Engineer: The target is hydroxymyristoyl-ACP dehydratase from Christiangramia: MVLKNFYEVIDTKIEDDKHCTTLKVNAEHEIFNGHFPGRPVTPGVVLMQLFKDEAERISKNQLQFVRGNNIKFTAVFDPTDCNELLLESNLEEAGDFFNLKGIAKNNNGIVLKISSLYHKL

The starting binder is a nanobody, numbered sequentially: QVQLQESGGGLVQAGGSLRLSCAVSGIAVSDSVLYWYRQAPGKQRELVAIIYIDGLTVYADSAKGRFTISRDNTKNTVYLQMDNLKPEDTAVYYCNAELDFPDYWGQGTQVTVSS

Folding the sequences together gives this model.
Amino acid sequence: MVLKNFYEVIDTKIEDDKHCTTLKVNAEHEIFNGHFPGRPVTPGVVLMQLFKDEAERISKNQLQFVRGNNIKFTAVFDPTDCNELLLESNLEEAGDFFNLKGIAKNNNGIVLKISSLYHKL
Amino acid sequence: QVQLQESGGGLVQAGGSLRLSCAVSGIAVSDSVLYWYRQAPGKQRELVAIIYIDGLTVYADSAKGRFTISRDNTKNTVYLQMDNLKPEDTAVYYCNAELDFPDYWGQGTQVTVSS
Repeated sequence: MVLKNFYEVIDTKIEDDKHCTTLKVNAEHEIFNGHFPGRPVTPGVVLMQLFKDEAERISKNQLQFVRGNNIKFTAVFDPTDCNELLLESNLEEAGDFFNLKGIAKNNNGIVLKISSLYHKL
Repeated sequence: QVQLQESGGGLVQAGGSLRLSCAVSGIAVSDSVLYWYRQAPGKQRELVAIIYIDGLTVYADSAKGRFTISRDNTKNTVYLQMDNLKPEDTAVYYCNAELDFPDYWGQGTQVTVSS
């Protein structure tokens, strides 16, 4: 994974048919370098990668991103404010594909809603 | 106000066919990703089929080759044509539109396949 040392999984459970995974994000990660106005901003593609990682963990498959249909960034995730991020995912197999519907949130609310399709490798 | 209304369920013998309909109001089906799900008693809801905005379709293994998702933009309706039905297809079938929070769901239509 390109984002080694970015986060660690600290808890995973299933509630109401969803996988709920809590991540602890490394606020000192190098991807936050270069934010001179004083606050790290997590790039959208990084947040999307967290869900691809989650889909691979849940399905126990290597996956290739095929498409995103509904990707909505609803707040900035600043790990220096709170370094925990909760991923709530519904992952469903359909033939050679997995469909993910996910919400990422922290103590300040939802930061990303995503729907994406992955192909099994 | 988005609303989805499923219809077309019923009792059918194994090997038979049904066409489910999902009438959509408040949005255009051409602008949404539409899903069919089903839930059998005592089981978790499972994905059956997806139709994307560009018309791409994806099917669960249990549906592939037997079920066809389609849409009619003029009638603002999504369909699930179910052929060669099996008793294990017995479930409540739901349509779902993916928009903002929360997703929109219909109330479901019962399909019962007798052996």

Analyst: Every structure and binding outcome here is computed rather than measured.

Engineer: Binder Asp54 forms a salt bridge with target Arg67. Tell me if D54R compromises predicted binding.

Analyst: Yes, predicted binding is severely compromised. No reliable pose emerges, probably because two positive charges now face each other. The starting design remains our template, the best so far, on which each step builds.

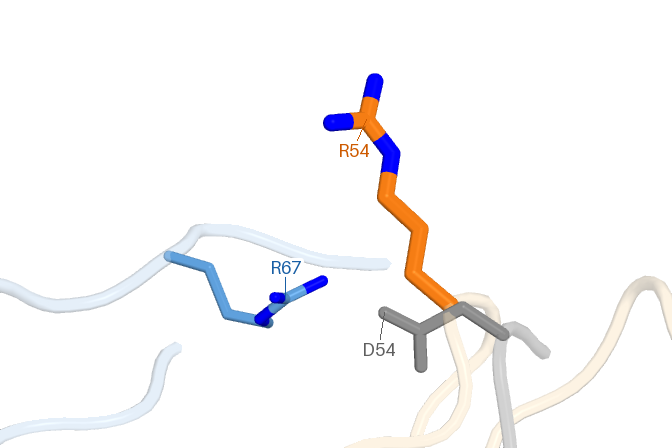
D54R beside target Arg67, with the old side chain gray, the new one orange and target residues blue. Only one of the repeated predictions is pictured each time, with dashes for its possible hydrogen bonds; the text goes by what most predictions agree on, which may be fewer bonds.

Engineer: Binder Tyr35 contacts target Lys101 and Ser115; Tyr52 contacts target Arg67, Asn69, Asn99 and Leu117; Asp54 pairs with Arg67. Is Y35W/Y52R/D54L expected to bind less well than the template?

Analyst: Yes, much weaker binding is predicted. The binder's placement becomes uncertain, and no single change can be blamed.

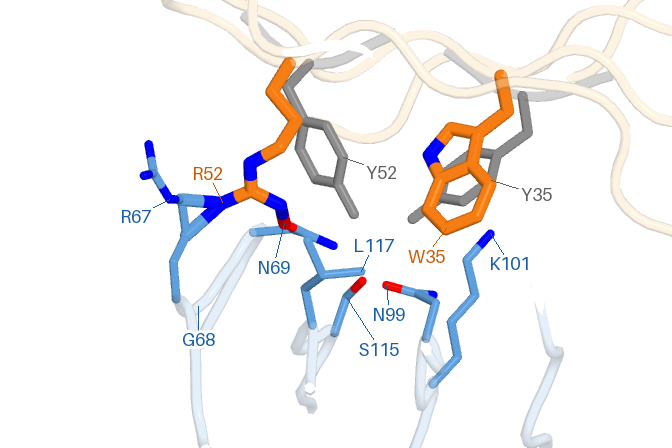
Y52R and Y35W with target Arg67, Asn69, Asn99 and Lys101.

Engineer: Binder Ile50 and Val58 rest against target Asn99 and Phe97 respectively, while Tyr59 hydrogen-bonds to target Gly95, backbone to backbone. Does I50T/V58N/Y59N weaken or strengthen the modelled grip?

Analyst: It greatly weakens the predicted grip, leaving no dependable pose. These small polar replacements may sacrifice hydrophobic packing.

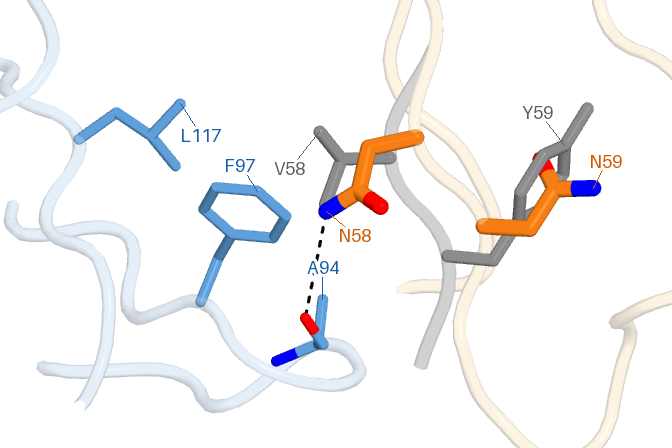
V58N and Y59N with target Ala94, Phe97 and Leu117.

Engineer: Binder Val33, Ile50 and Asp54 meet target Asn69, Asn99 and Arg67 respectively. Would you keep V33G/I50M/D54E or drop it?

Analyst: Drop it; predicted binding suffers badly. Charge is preserved, so altered shape may matter, but there is no trustworthy structure to inspect.

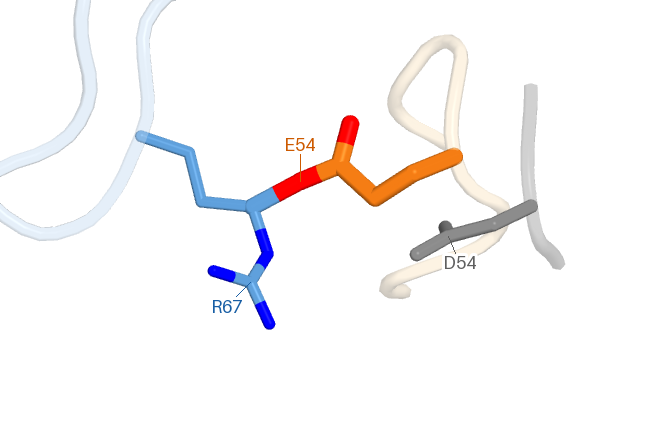
D54E beside target Arg67.

Engineer: Binder Tyr35 and Glu98 hydrogen-bond to target Ser115, Tyr35 also touches target Lys101, and Tyr59 holds target Gly95. Is Y35K/Y59R/E98Q predicted to be stronger or weaker than the template?

Analyst: Neither; it is predicted to bind about equally, so the template stays. Lys35 forms a salt bridge with target Glu92, Arg59 keeps the backbone bond, and Gln98 bonds to target Asn99 and Ser115. These may offset contacts lost elsewhere.

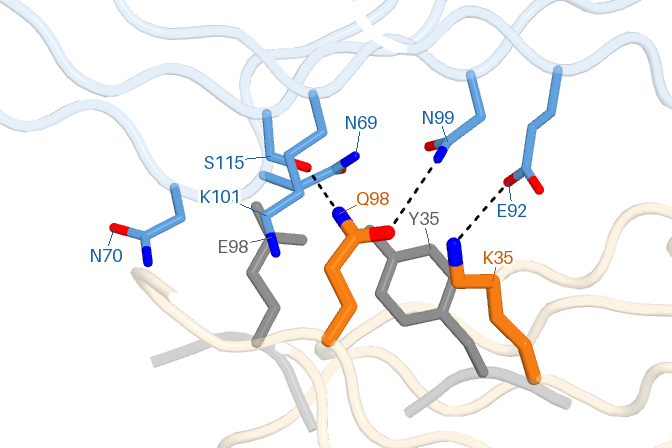
E98Q and Y35K with target Glu92, Asn99, Lys101 and Ser115.

Engineer: Binder Tyr35 and Tyr59 have those same partners, and Asp103 pairs with target Lys101. Would Y35H/Y59F/D103F be an upgrade?

Analyst: No, a predicted downgrade. His35 and Phe59 only graze the target, and Phe103 finds no stable partner. Losing the salt bridge and several hydrogen bonds together is a plausible cause.

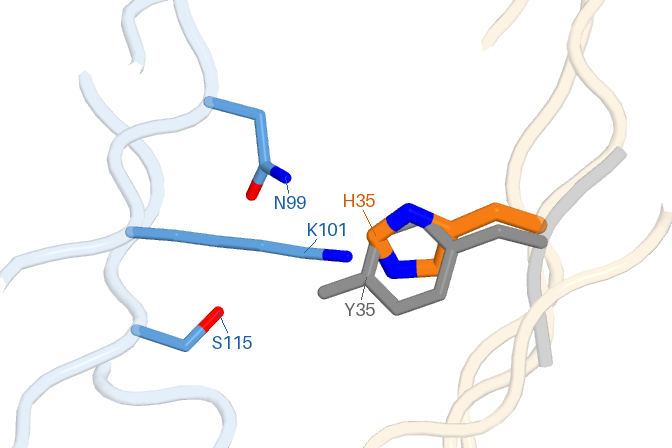
Y35H with target Asn99, Lys101 and Ser115.

Engineer: Binder Asp54 and Asp103 pair with target Arg67 and Lys101, and Leu99's backbone bonds to target Asn70. Tell me if D54Q/L99R/D103V compromises computed binding.

Analyst: Yes, predicted binding falls sharply, with no convincing pose. Removing two acids and adding arginine probably suits this positively charged surface poorly.

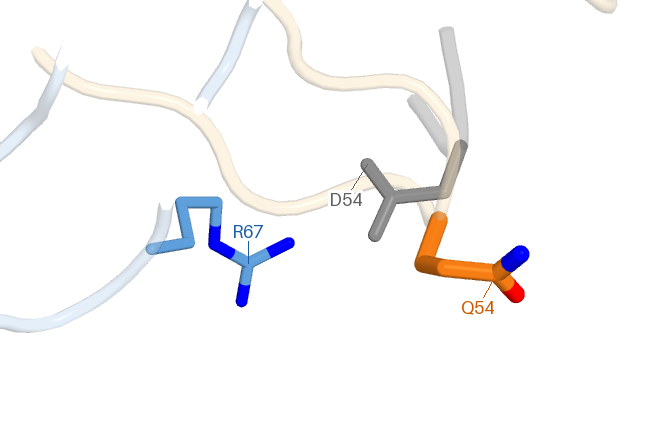
D54Q beside target Arg67.

Engineer: Binder Phe101 lies against target Lys113. Would one expect F101W to bind less well?

Analyst: No, comparable binding is expected, and the template stays. Trp101 keeps that contact and also reaches target Lys101, suggesting room for a larger ring but little benefit.

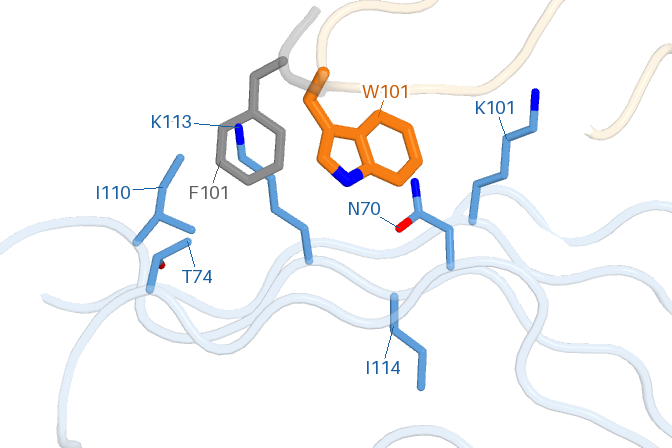
F101W with target Asn70, Lys101 and Lys113.

Engineer: Binder Val33 touches target Asn69. Does V33I weaken or strengthen the predicted grip?

Analyst: Neither; the modelled grip is essentially unchanged, so valine stays. Ile33 seems to do the same job against Asn69, although binder Glu98 gains a hydrogen bond to target Asn70.

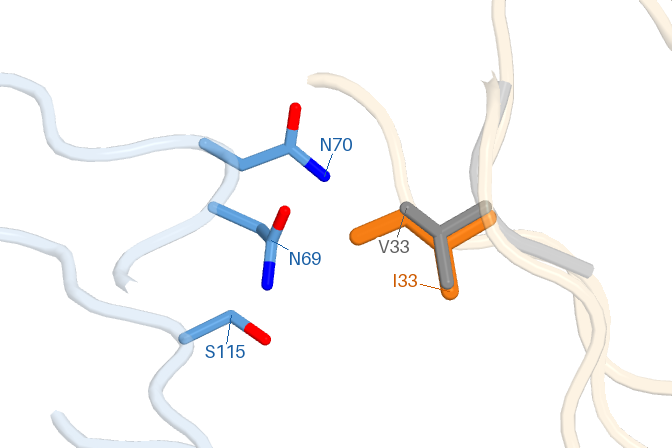
V33I with target Asn69, Asn70 and Ser115.

Engineer: Binder Leu99, in the CDR3 loop, bonds through its backbone to target Asn70. Would you keep L99M?

Analyst: Either way; predicted binding hardly shifts, and leucine stays. Met99 only brushes target Asn70 and Lys113, so that bond may contribute little.

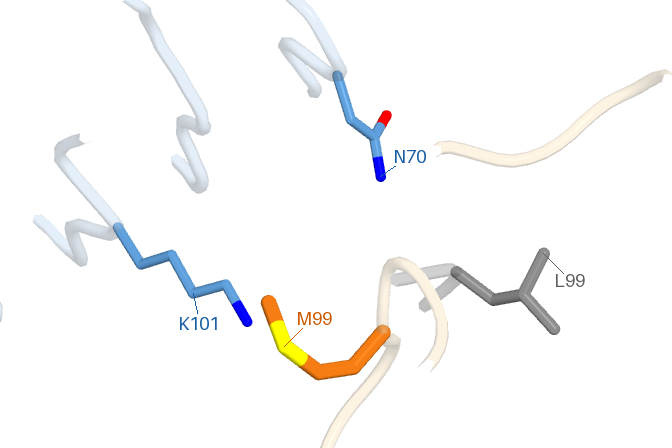
L99M with target Asn70 and Lys101.

Engineer: Binder Val58, in CDR2, sits against target Phe97. Which better describes V58W as modelled, stronger or weaker?

Analyst: A far weaker binder, by prediction. It cannot be placed reliably; tryptophan may be too bulky for the space valine fills.

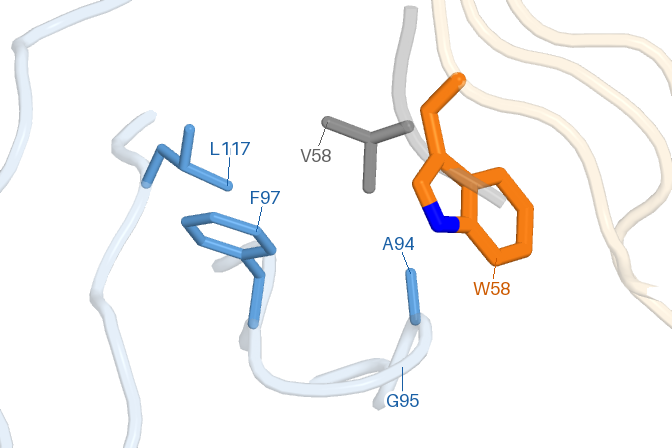
V58W with target Ala94, Gly95 and Phe97.

Engineer: Binder Tyr52 contacts target Arg67, Asn69, Asn99 and Leu117, while Tyr59 and Phe101 meet target Gly95 and Lys113. Suppose someone swaps in Y52N/Y59S/F101L. Is that an upgrade?

Analyst: No, a computed downgrade. Asn52 still contacts Arg67 and Asn69, but Ser59 loses its hold and Leu101 scarcely reaches Lys113. Binder Asp100 also loses its salt bridge to target Lys72. Shrinking three aromatic residues probably loosens the fit.

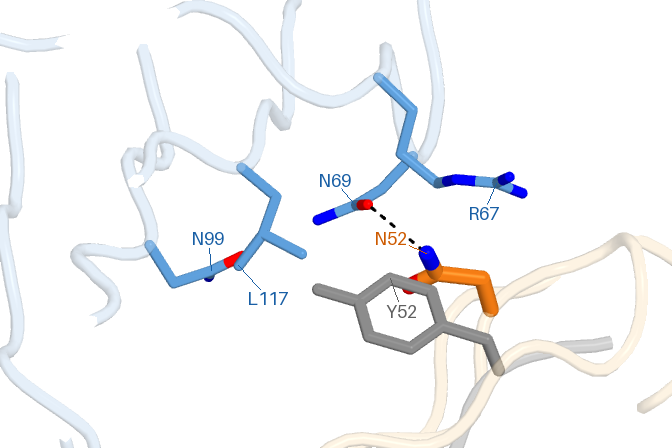
Y52N with target Arg67, Asn69, Asn99 and Leu117.

Engineer: Binder Tyr52 hydrogen-bonds to target Asn99 and leans on target Arg67, Asn69 and Leu117. Tell me if Y52F compromises modelled binding.

Analyst: It doesn't; it strengthens predicted binding and becomes the template. Phe52 keeps the packing without the hydrogen bond. Binder Tyr35 gains a bond to target Asn69, though binder Tyr37 releases target Glu92. Perhaps burying the hydroxyl costs more than its bond repays.

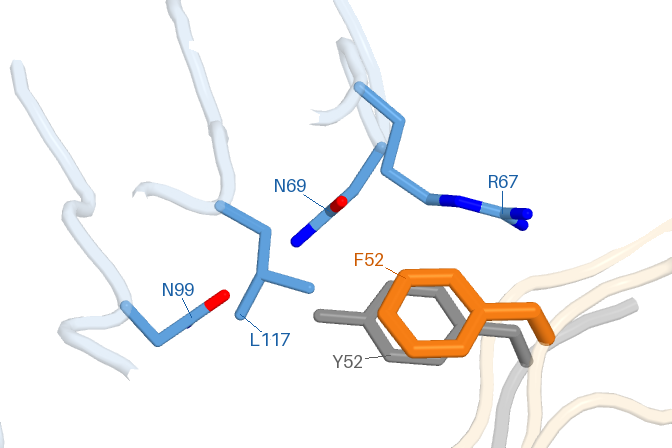
Y52F with target Arg67, Asn69, Asn99 and Leu117.

Engineer: Binder Phe52 now covers target Arg67, Asn69 and Leu117. Is F52M expected to bind less well than the template?

Analyst: No, comparable binding is predicted, and phenylalanine stays. Met52 keeps the Arg67 and Asn69 contacts, suggesting that nonpolar bulk matters more than a ring.

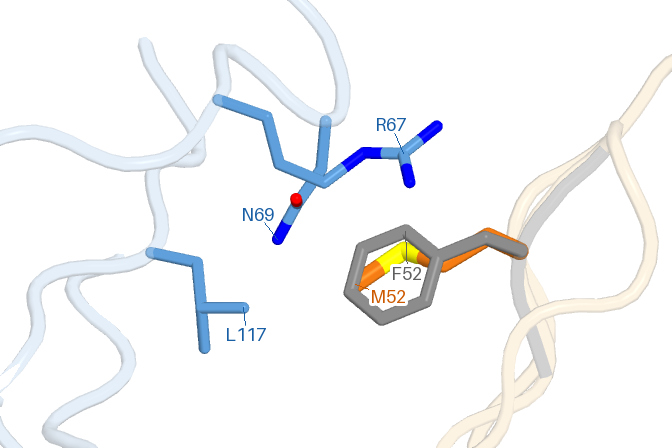
F52M with target Arg67, Asn69 and Leu117.

Engineer: Binder Ile53 has no stable partner, Asp54 pairs with target Arg67, and Pro102 grazes target Lys113. Does I53N/D54W/P102T weaken or strengthen the computed grip?

Analyst: It greatly strengthens the predicted grip, and all three changes enter the template. Trp54 spreads across target Arg67, Asn69 and Leu117, Asn53 brushes Asn69, and Thr102 makes no lasting contact. Binder Tyr37 regains target Glu92. Broad packing may more than replace the salt bridge, but no change is isolated.

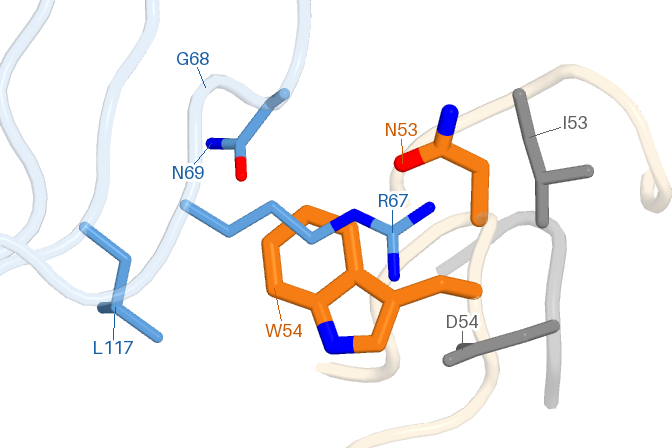
D54W and I53N with target Arg67, Asn69 and Leu117.

Engineer: Binder Tyr35 now bonds to target Asn99, Val58 touches target Ala94 and Phe97, and Glu98 engages target Lys101 and Ser115. Keep Y35D/V58W/E98S or drop it?

Analyst: Drop it; predicted binding suffers heavily, and no credible pose remains. V58W is damaging alone in an earlier template and may suffice here, though the others could contribute.

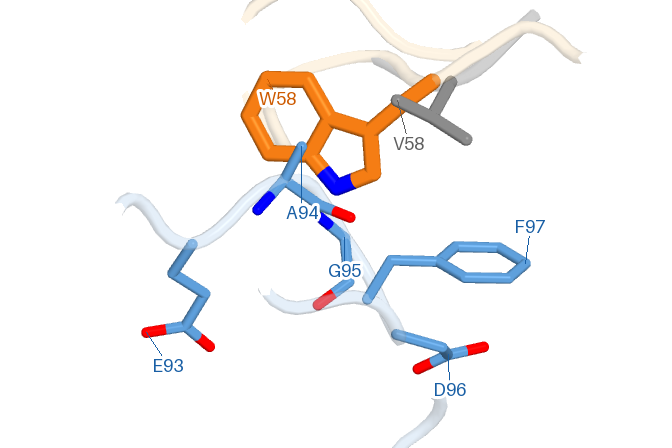
V58W laid onto the earlier design's pose, with target Ala94, Gly95 and Phe97.

Engineer: Binder Val58 has those same partners, Tyr59 holds target Gly95, and Phe101 now nestles among target Asn70, Ile71, Lys72, Lys113 and Ile114. Is V58L/Y59F/F101Y predicted to be stronger or weaker?

Analyst: Much weaker, as modelled. Yet Leu58 and Phe59 preserve their contacts, while Tyr101 keeps all but Ile114 and adds a bond to Ile71's backbone. The contacts don't explain so large a loss.

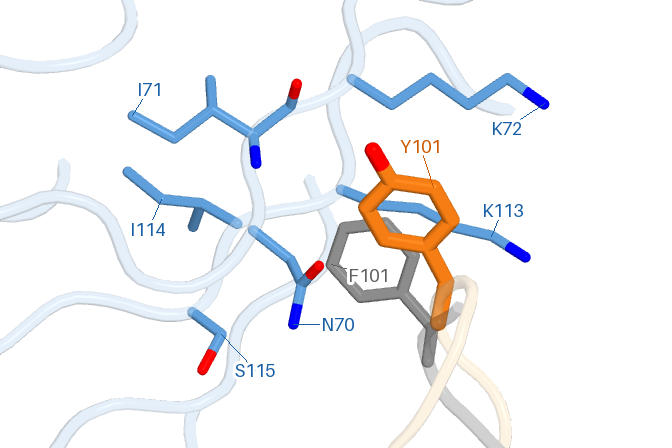
F101Y with target Asn70, Ile71, Lys72, Lys113 and Ile114.

Engineer: Binder Ala28 has no steady partner, Asn53 brushes target Asn69, and Trp54 covers target Arg67, Asn69 and Leu117. Would A28S/N53D/W54D be an upgrade?

Analyst: No, the prediction is more of a wash, so the template stays. The pose shifts: Asp54 pairs with Arg67, Asp53 grazes it, and Ser28 stays free. Binder Arg45 gains a salt bridge to target Glu92. Charge pairing may compensate for the lost ring, so tryptophan appears not to be essential.

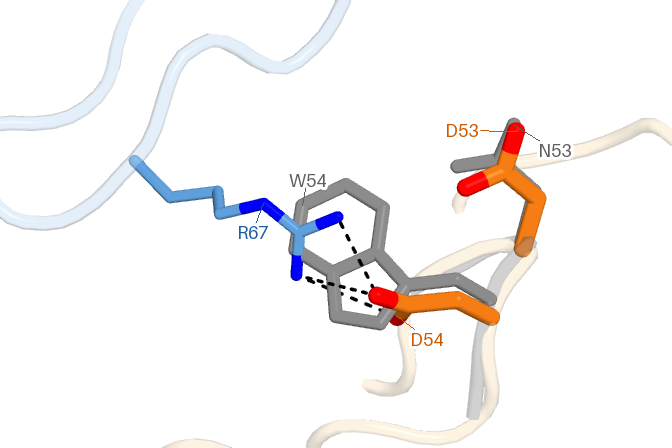
W54D and N53D beside target Arg67, with the old binder laid onto the new pose.

Engineer: Which design comes out best?

Analyst: The one carrying Y52F/I53N/D54W/P102T, predicted to bind far better than the start, with a confidently modelled interface: QVQLQESGGGLVQAGGSLRLSCAVSGIAVSDSVLYWYRQAPGKQRELVAIIFNWGLTVYADSAKGRFTISRDNTKNTVYLQMDNLKPEDTAVYYCNAELDFTDYWGQGTQVTVSS

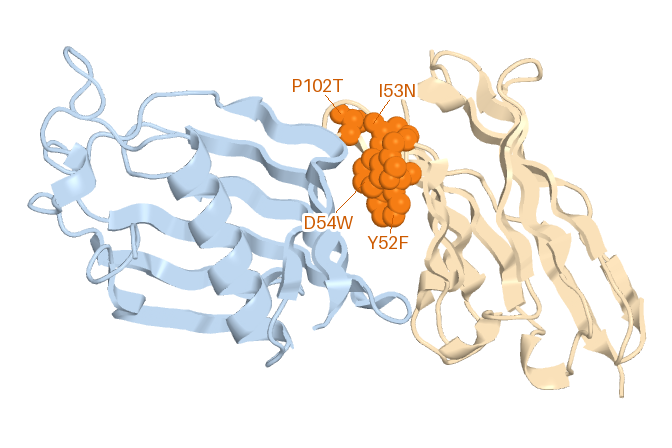
The final complex, target pale blue and binder pale orange, with side chains that differ from the start as orange spheres.

Engineer: What does this target want from a binder?

Analyst: The predictions favor nonpolar bulk at binder position 52, phenylalanine or methionine, against the target strand bearing Asn69. At 54 they favor tryptophan over target Arg67 and Leu117, or aspartate pairing with Arg67, each seen at its best alongside other changes. They also favor compact Val58 against target Ala94 and Phe97, and phenylalanine or tryptophan at binder 101 beside target Lys113.

Polar contacts complete the modelled interface: binder Glu98 and Asp103 pair with target Lys101, while binder Tyr35, Tyr37 and the Tyr59 backbone bond to target Asn99, Glu92 and Gly95 respectively.

The clearest things to avoid are arginine at binder 54 and tryptophan at 58. Combinations that strip several acids or shrink several packing residues also fare poorly in the predictions, and even conservative changes can be costly together.